The binder, an antibody Fv, covers a largely acidic helical face and a neighbouring tyrosine-bearing strand of coenzyme PQQ synthesis protein D (PqqD) from Actinomycetes. Every structure and every shift in binding described here comes from computation, with no measurement to confirm it.

Target: MRVHASPGVSAAILADGSLVLTSELTGSNYQYSSVNAAMWIALRQHGGDCDAAANMLAVVWGADPVNARADMEMWAEELCDAGLVHIGC

Starting binder: VH: EVQLLESGGGLEQPGGSLRLSCVVSGFTVNEYWMNWVRQAPGKGLEWVAIILRREGSTYHADSVKGRFTISRDDSKNTLFLQMNNLRAEDTAVYYCTTIHHSIFRPETDFWGQGTLVTVSS VL: DIVMTQSPLSLPVSPGEPASISCRSTQSLVAAGGSGLDWYLQKPGQSPQLLIYLGSNRFSGVPDRFSGSGSGTYFTLKISRVEAEDFGVYYCVQTFSVPFTFGQGTKLEIK

The predicted pose of the binder on its target:
């Protein structure tokens, strides 16, 4: 699964480590936890590849890579529902 | 009108196999995350497995990993649970359900009636 | 795995009285739009039914005597006045992270 920001979407990391995603098209603004911020950064570092991003996060967090992949994919599908990302090759 | 209808439960011996089915109507089976949740007699609820929407990725509880496989057939609008190498502790009522909720899909709470699996030596 | 702990496990109450049930997680459940915690009621012989999702959102058709509150690791379900149809077993569940985990259940029963 590859995940890319939709056109007009910007991201900001706040001082407390949280993530804000903003859509220029809808004017919507969504705040996510520092866990989701780490997921976003990992996806950007790996060209949107969920498997690669999740594997990196599992190592960093000392977590089960299968569970990290599940959490990443669930969040990506949520972001797609929100129109903030598209999921493709 | 939404309906989830489980079937395929029954009595089995340890080491045996069963396949549970959940026929979905009122929505398409790939429209939501689909789950199996089980409840041993007189006990609480336990999550068993999930299948996601886009790529159909599957995840299983550690207690069933390697023995149970969640799947779906979009053409039959049906969710499945293949249960292999059954153990006494797998004895439970098995529910198919959407369970998870997001602010972007806030009104999805669909549960089947459950199907009983009994594993007895 | 995130452990969910409910309290009390049994709650005898008379109709018309308030009830309060708590749920504590071993990890923060903060997510977009609330917390990744839901409350269910299971009546005898029935499938679970959703009451509250994402910590505090009342599901469609659920009476306003039910309310959810809390965030992070501590959550409360309150019933302002218990009615006859409210008796059964209440479960919290976290859907923040795989594996999804339920509390042990709280049996709300007639005093």
């Amino acid at each position: 699964m590859r995940v890319h920001a939709s056109p007009g979407v910007s991201a900001a990391i706040l001082a407390d480590g949280s993530l804000v995603l903003t859509s220029e098209l809808t004017g919507s603004n969504y705040q996510y936890s520092s866990v989701n911020a780490a997921m976003w950064i990992a996806l950007r570092q790996h060209g949107g590849d969920c498997d690669a991003a999740a594997n990196m996060l599992a190592v960093v967090w000392g977590a089960d890579p299968v569970n990290a992949r599940a959490d990443m994919e669930m969040w990506a599908e949520e972001l797609c529902d929100a129109g903030l990302v598209h999921i493709g090759c | 009108e939404v309906q989830l209808l489980e079937s395929g439960g029954g009595l089995e011996q340890p080491g045996g196999s069963l396949r549970l089915s959940c026929v979905v109507s009122g929505f398409t089976v790939n429209e939501y995350w689909m789950n199996w949740v089980r409840q041993a007699p007189g006990k609480g609820l336990e999550w068993v497995a999930i299948i996601l929407r886009r790529e159909g990725s599957t995840y299983h509880a550690d207690s069933v990993k390697g023995r149970f496989t969640i799947s779906r057939d979009d053409s039959k609008n049906t969710l499945f649970l293949q249960m292999n190498n059954l153990r006494a502790e797998d004895t439970a009522v098995y529910y198919c359900t959407t369970i998870h909720h997001s602010i972007f899909r806030p009104e999805t709470d669909f549960w089947g009636q459950g199907t009983l699996v009994t594993v007895s030596s | 795995d995130i452990v969910m702990t409910q309290s009390p496990l049994s709650l005898p109450v008379s109709p018309g009285e308030p009830a309060s049930i708590s749920c504590r997680s071993t990890q923060s459940l903060v997510a977009a739009g609330g917390s990744g915690l839901d409350w269910y009621l299971q009546k005898p012989g029935q499938s679970p039914q959703l009451l509250i999702y994402l910590g505090s959102n009342r599901f469609s058709g659920v009476p306003d005597r039910f309310s959810g509150s809390g965030s992070g690791t501590y959550f409360t379900l309150k019933i302002s006045r218990v009615e006859a149809e409210d008796f059964g077993v209440y479960y919290c569940v976290q859907t923040f992270s795989v594996p999804f985990t339920f509390g042990q259940g709280t049996k709300l029963e007639i005093k």

Numbering runs sequentially along each chain rather than following an antibody scheme. Each mutant is made from, and compared with, the parent sequence, meaning the best design so far.

## Mutant 1

Problem. Heavy-chain I50, in CDR-H2, only grazes target M74. Determine whether I50L is predicted to retain, exceed or fall short of the starting binding.

Solution. It exceeds it, and I50L enters the parent sequence. Leucine also just grazes M74. Heavy-chain R54 gains contact with target C80, while heavy-chain E55 loses a salt bridge to target R69. These contacts do not clearly explain the gain.

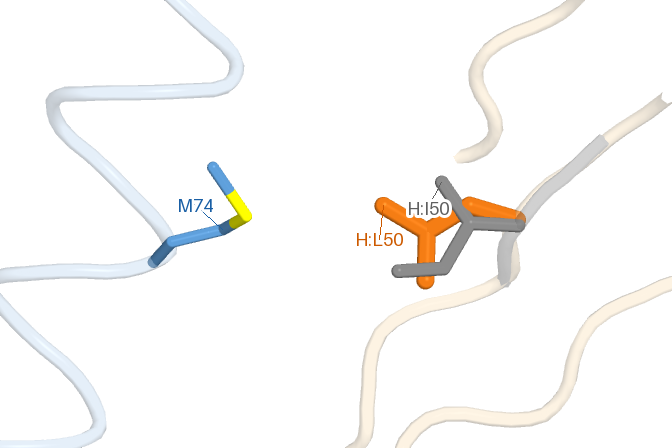
Heavy-chain I50L beside target M74, with the old side chain gray, the new one orange and target residues blue. Throughout, dashed lines are the polar contacts of just the one model drawn; the discussion ignores those that don't recur across predictions.

## Mutant 2

Problem. Heavy-chain E55 rests against target M1, near the like charge of target E73; heavy-chain I99 has no steady target contact. Characterise the predicted effect of E55G with I99F.

Solution. Unfavourable: modelled binding suffers. Neither new residue holds a contact, and heavy-chain L52 loses target M74. Glycine may loosen the loop or phenylalanine may crowd its neighbours.

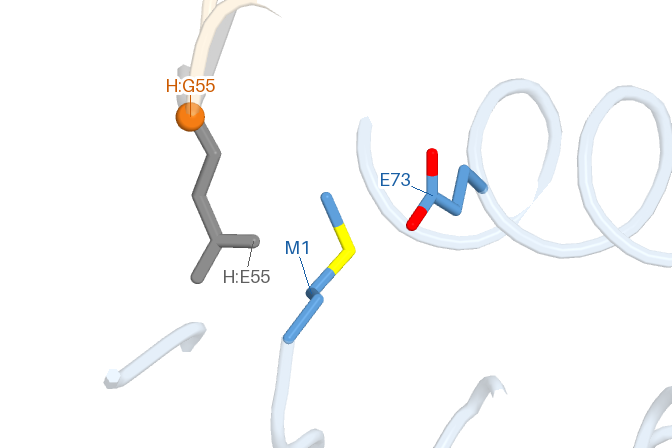
Heavy-chain E55G with target M1 and E73.

## Mutant 3

Problem. Heavy-chain S57 hydrogen-bonds to target E73. True or false: S57N is expected to cost some binding.

Solution. False; predicted binding is about the same, and the parent keeps serine. Asparagine preserves the bond and adds packing against E73, suggesting that either small donor suffices.

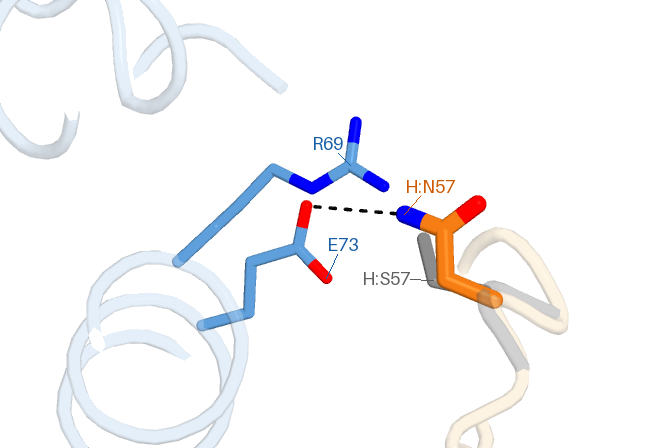
Heavy-chain S57N with target R69 and E73.

## Mutant 4

Problem. Heavy-chain E55 lies by target M1 and E73, and light-chain S97 hydrogen-bonds to target D71. In which direction do heavy-chain E55R and light-chain S97Y together push predicted binding?

Solution. Upward, and both join the parent sequence. The arginine keeps M1 and forms salt bridges with target D51 and E73, while the tyrosine trades serine's bond for packing against D71. Turning repulsion into attraction plausibly helps, but neither substitution is tested alone.

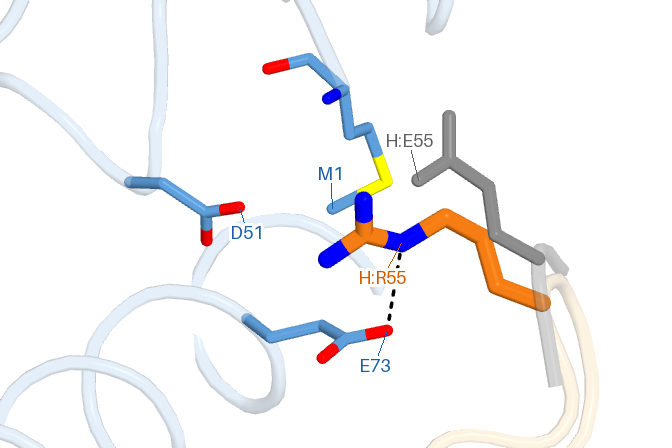
Heavy-chain E55R with target M1, D51 and E73.

## Mutant 5

Problem. Heavy-chain Y59 covers target V66 and A70 and hydrogen-bonds to E73. Light-chain V98 touches target A70 and M74, its backbone bonding to D71. Is predicted binding better after heavy-chain Y59E with light-chain V98H, or not?

Solution. Not; it is worse. The glutamate keeps only A70. The histidine gains a bond to target N67 but gives up M74, and light-chain Y97 loses D71. Polar replacements probably suit this nonpolar patch poorly, especially an acid so near E73.

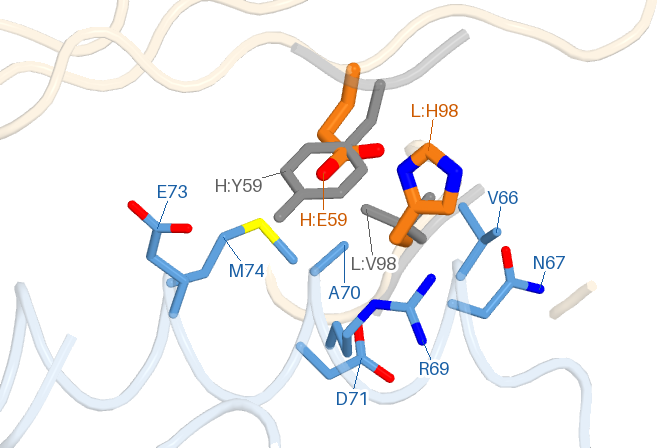
Light-chain V98H and heavy-chain Y59E with target V66, N67, A70, D71, E73 and M74.

## Mutant 6

Problem. Light-chain A32 touches target Y32, and light-chain Y97 leans on target D71. Before A32M with Y97H goes on an order sheet, is the pair expected to hurt binding?

Solution. Yes, predicted binding suffers. Methionine adds target Y30, histidine adds a hydrogen bond to D71, and heavy-chain R55 gains packing against target E73. These added contacts leave the loss unexplained.

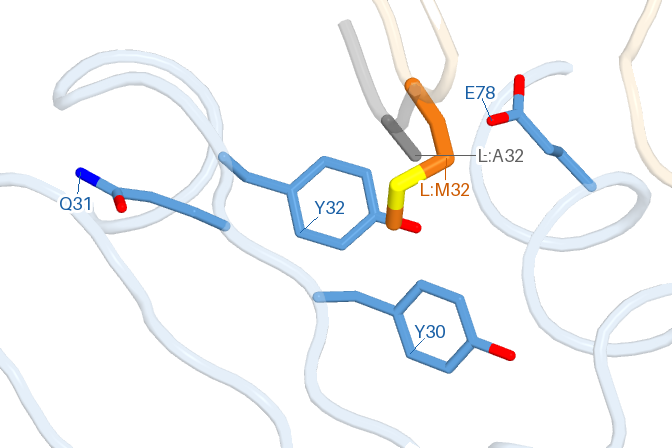
Light-chain A32M with target Y30, Q31, Y32 and E78.

## Mutant 7

Problem. Heavy-chain I103 contacts target Y30, while light-chain V30 merely brushes target Q31, Y32 and S33. Determine whether heavy-chain I103L with light-chain V30L retains, exceeds or falls short of the parent's predicted binding.

Solution. It exceeds it, and both are carried forward. Heavy-chain L103 keeps Y30. Light-chain L30 settles against all three residues and bonds backbone to backbone with S33. Light-chain A32 pairs likewise with target Q31, and light-chain A31 reaches target Y32. Better seating of CDR-L1 along the strand is a likely reason, though the substitutions are not separated.

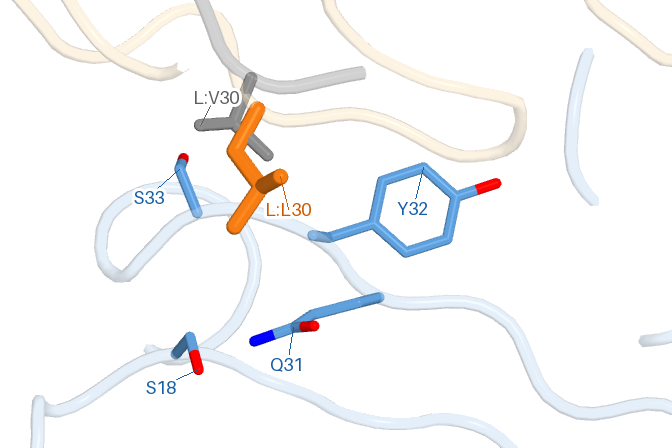
Light-chain V30L with target S18, Q31, Y32 and S33.

## Mutant 8

Problem. Heavy-chain R53 forms salt bridges with target E77 and D81. Light-chain Y97 now hydrogen-bonds to target S33 and touches V35 and D71. Characterise the predicted effect of heavy-chain R53E with light-chain Y97F.

Solution. Strongly unfavourable: modelled binding suffers greatly. The complex cannot be placed reliably, so new contacts are unknown. An acid facing two acids should repel, and phenylalanine lacks the hydroxyl for bonding to S33; both may matter.

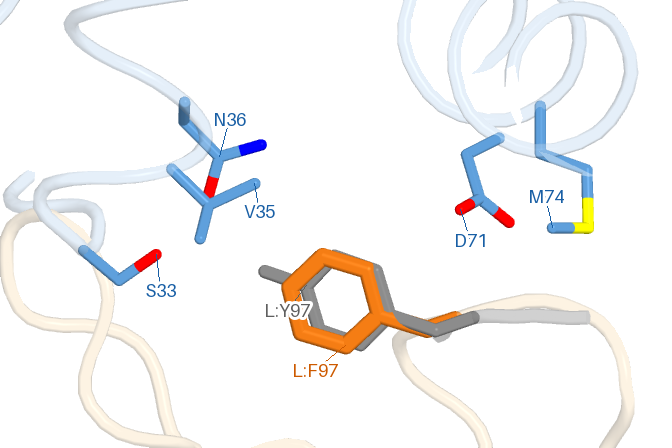
Light-chain Y97F, laid onto the parent's pose, with target S33, V35, N36, D71 and M74.

## Mutant 9

Problem. Heavy-chain Y59 spans target V66, A70 and E73, and light-chain L30 lines target Q31 to S33. True or false: heavy-chain Y59S with light-chain L30F is expected to cost binding.

Solution. True, predicted binding drops. Serine bonds only to target N67, and phenylalanine keeps only target Y32. Heavy-chain R54 loses its bonds to target E77 and D81, although other heavy-chain residues gain contacts with E77 and E78. Serine may be too small and phenylalanine too bulky.

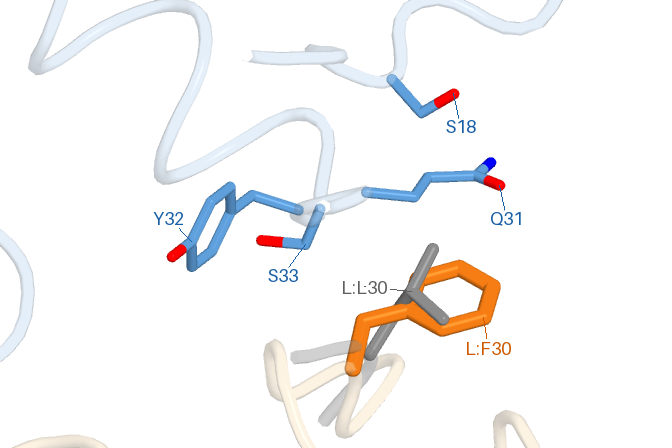
Light-chain L30F with target S18, Q31, Y32 and S33.

## Mutant 10

Problem. Light-chain A32 touches target Y30 and Y32 and pairs with the Q31 backbone; light-chain F100 rests on target M74. Which way does A32F with F100Y push predicted binding?

Solution. Downward. Both new rings keep the old packing partners, but the backbone bonds to target Q31 and S33 disappear, and heavy-chain L103 loses target Y30. Added bulk may unseat CDR-L1, though F100Y could also contribute.

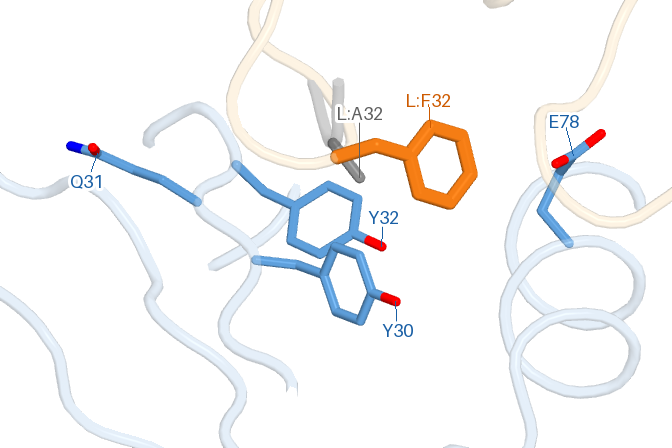
Light-chain A32F with target Y30, Q31, Y32 and E78.

## Mutant 11

Problem. Light-chain A31 touches target Y32, and light-chain A32 lies along target Y30 to Y32. Is predicted binding better after A31Y with A32Y, or not?

Solution. No, it is worse. The first tyrosine adds target W75 and E78, and the second preserves alanine's contacts, backbone bond included. Heavy-chain L103 again loses target Y30, hinting that large rings here crowd CDR-H3.

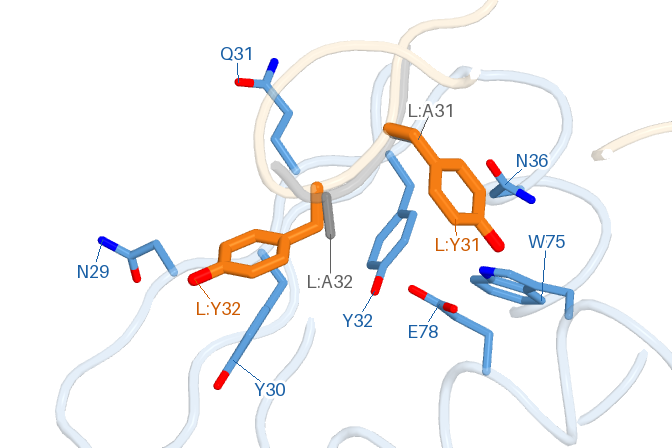
Light-chain A31Y and A32Y with target Y30, Q31, Y32, W75 and E78.

## Mutant 12

Problem. Heavy-chain L50 only skims target M74. Is L50F expected to hurt binding?

Solution. No, it is essentially neutral in the prediction, and leucine stays. The ring meets M74 more fully and heavy-chain S102 gains target E78, but heavy-chain R54 loses target I87. Closer contact with M74 from here seems to bring no net benefit.

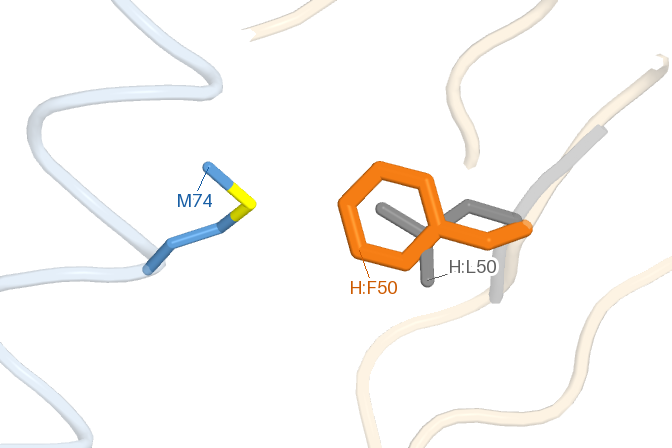
Heavy-chain L50F beside target M74.

## Mutant 13

Problem. Heavy-chain Y59 contacts target V66, A70 and E73; light-chain Y97 contacts target S33, V35 and D71. Determine how heavy-chain Y59K with light-chain Y97K compares with the parent in predicted binding.

Solution. It falls far short. The binder adopts a different pose, with heavy-chain K59 salt-bridged to target E77 and light-chain K97 making no lasting contact. Positive charge apparently cannot replace the two rings, even on an acidic face.

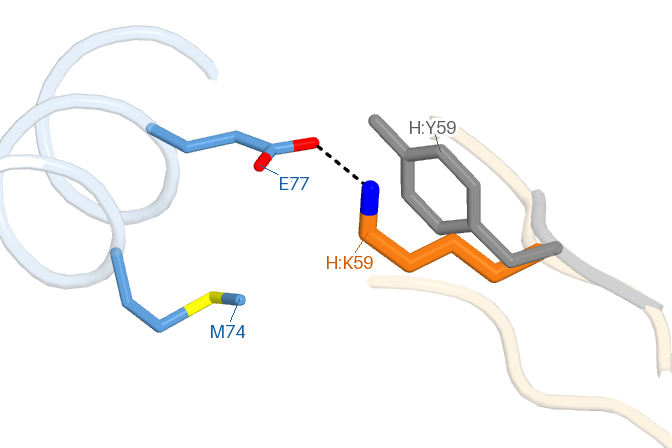
Heavy-chain Y59K with target M74 and E77, the parent laid onto the new pose.

## Mutant 14

Problem. Heavy-chain S57 bonds to target E73, and heavy-chain F104 nestles among target Y30, E78, D81 and A82. Characterise the predicted effect of S57N with F104A.

Solution. Strongly unfavourable: computed binding falls sharply. Asparagine keeps its bond, but alanine reaches only D81, and heavy-chain R54 loses target C80 and D81. Since S57N alone is neutral in an earlier parent, the missing ring is the probable cause.

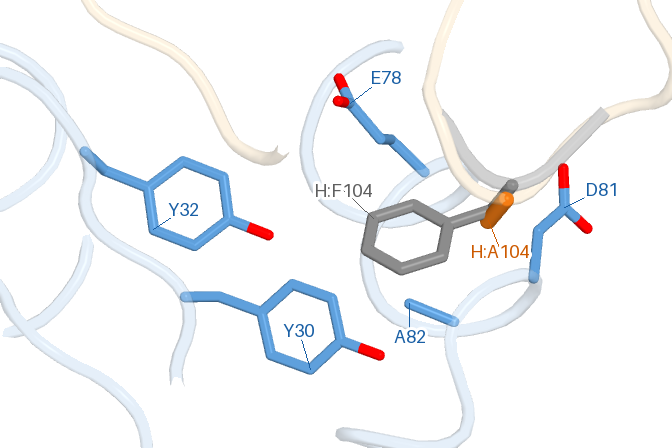
Heavy-chain F104A with target Y30, Y32, E78, D81 and A82.

## Mutant 15

Problem. Heavy-chain R105 lies against target D81. True or false: R105W is expected to cost binding.

Solution. True, predicted binding declines. Tryptophan scarcely reaches D81, light-chain L30 loses its backbone bond to target S33, and light-chain A31 loses target Y32. A flexible cation probably suits this acidic spot better than a rigid, neutral ring.

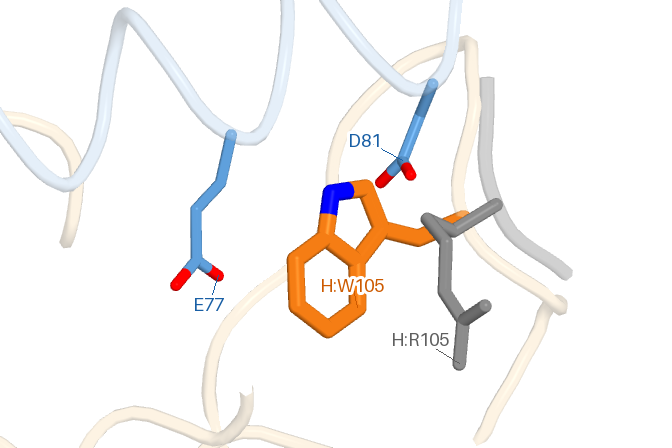
Heavy-chain R105W with target E77 and D81.

## Mutant 16

Problem. Heavy-chain S57 bonds to target E73, while light-chain Y97 bonds to target S33 and touches V35 and D71. In which direction do heavy-chain S57H and light-chain Y97I push predicted binding?

Solution. Steeply downward. Histidine only brushes E73, and isoleucine keeps just D71. Heavy-chain L103 loses target Y30, and light-chain L30 its backbone bond to S33. Each substitution removes a hydrogen bond, so both may contribute.

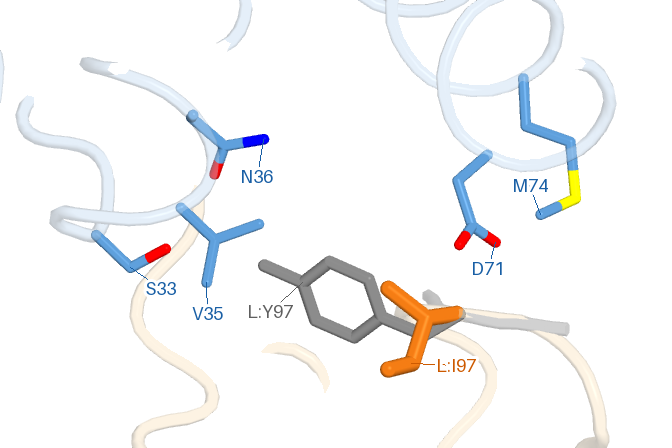
Light-chain Y97I with target S33, V35, N36, D71 and M74.

## Mutant 17

Problem. Light-chain L30 lines target Q31 to S33, and light-chain P99 just grazes target N67. Is predicted binding better after L30Y with P99S, or not?

Solution. No, it is far worse. Tyrosine gains a hydrogen bond to Q31 but loses S33 entirely, and serine holds no contact. A ring may fit the strand poorly, and removing proline may loosen CDR-L3.

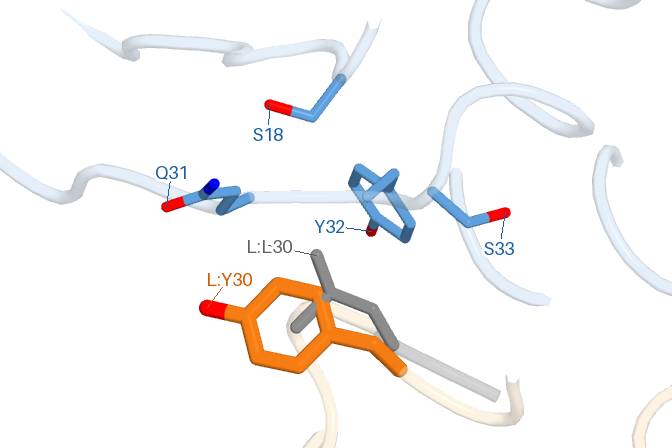
Light-chain L30Y with target S18, Q31, Y32 and S33.

## Mutant 18

Problem. Heavy-chain Y59 sits over target V66, A70 and E73, and light-chain A32 along target Y30 to Y32. Is heavy-chain Y59K with light-chain A32G expected to hurt binding?

Solution. Yes, predicted binding suffers severely, and no trustworthy pose emerges. Both mutants carrying Y59K fail to hold the parent's pose, which casts suspicion on the lysine, though glycine may also destabilise CDR-L1.

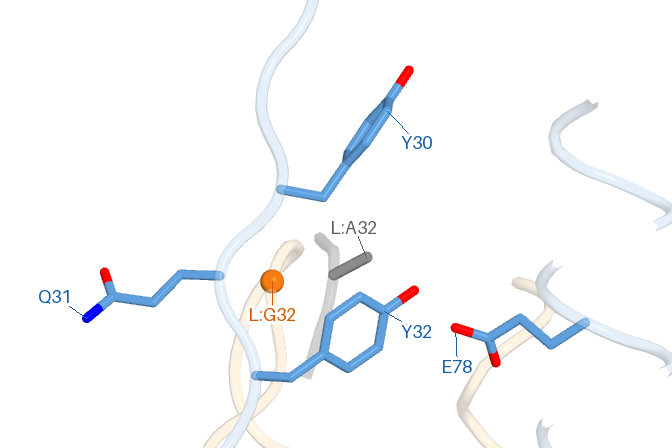
Light-chain A32G, laid onto the parent's pose, with target Y30, Q31, Y32 and E78.

## The resulting design

The best design is mutant 7, carrying heavy-chain I50L, E55R and I103L and light-chain V30L and S97Y. It is predicted to bind far better than the starting binder, with a confidently modelled interface.

Final binder: VH: EVQLLESGGGLEQPGGSLRLSCVVSGFTVNEYWMNWVRQAPGKGLEWVALILRRRGSTYHADSVKGRFTISRDDSKNTLFLQMNNLRAEDTAVYYCTTIHHSLFRPETDFWGQGTLVTVSS VL: DIVMTQSPLSLPVSPGEPASISCRSTQSLLAAGGSGLDWYLQKPGQSPQLLIYLGSNRFSGVPDRFSGSGSGTYFTLKISRVEAEDFGVYYCVQTFYVPFTFGQGTKLEIK

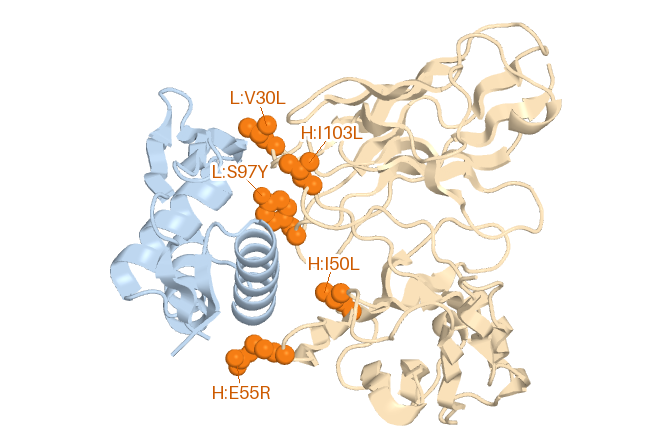
The final complex, with the target pale blue, the binder pale orange and side chains that differ from the start as orange spheres.

## What the target wants

The predictions favour positive charge toward target E77 and D81, supplied by heavy-chain R53, R54 and R105. Arginine is also preferred at heavy-chain 55, though in the final model it only touches target M1. Target E73 accepts a small donor, serine or asparagine, at heavy-chain 57.

The modelled interface relies on rings at heavy-chain F104, by target Y30 and A82; heavy-chain Y59, over target V66 and A70; and light-chain Y97, between target S33 and D71. Heavy-chain W33 and L52 and light-chain V98 and F100 surround target M74, with leucine or phenylalanine suitable at heavy-chain 50. Along the target strand, the predictions favour leucine at heavy-chain 103 and light-chain 30, and alanines at light-chain 31 and 32, an arrangement that allows backbone pairing.

They disfavour acids facing the acidic helix, bulky side chains at light-chain 30 to 32, tryptophan at heavy-chain 105 and replacement of the three central rings. Most of this evidence comes from paired substitutions, so individual preferences remain inferences.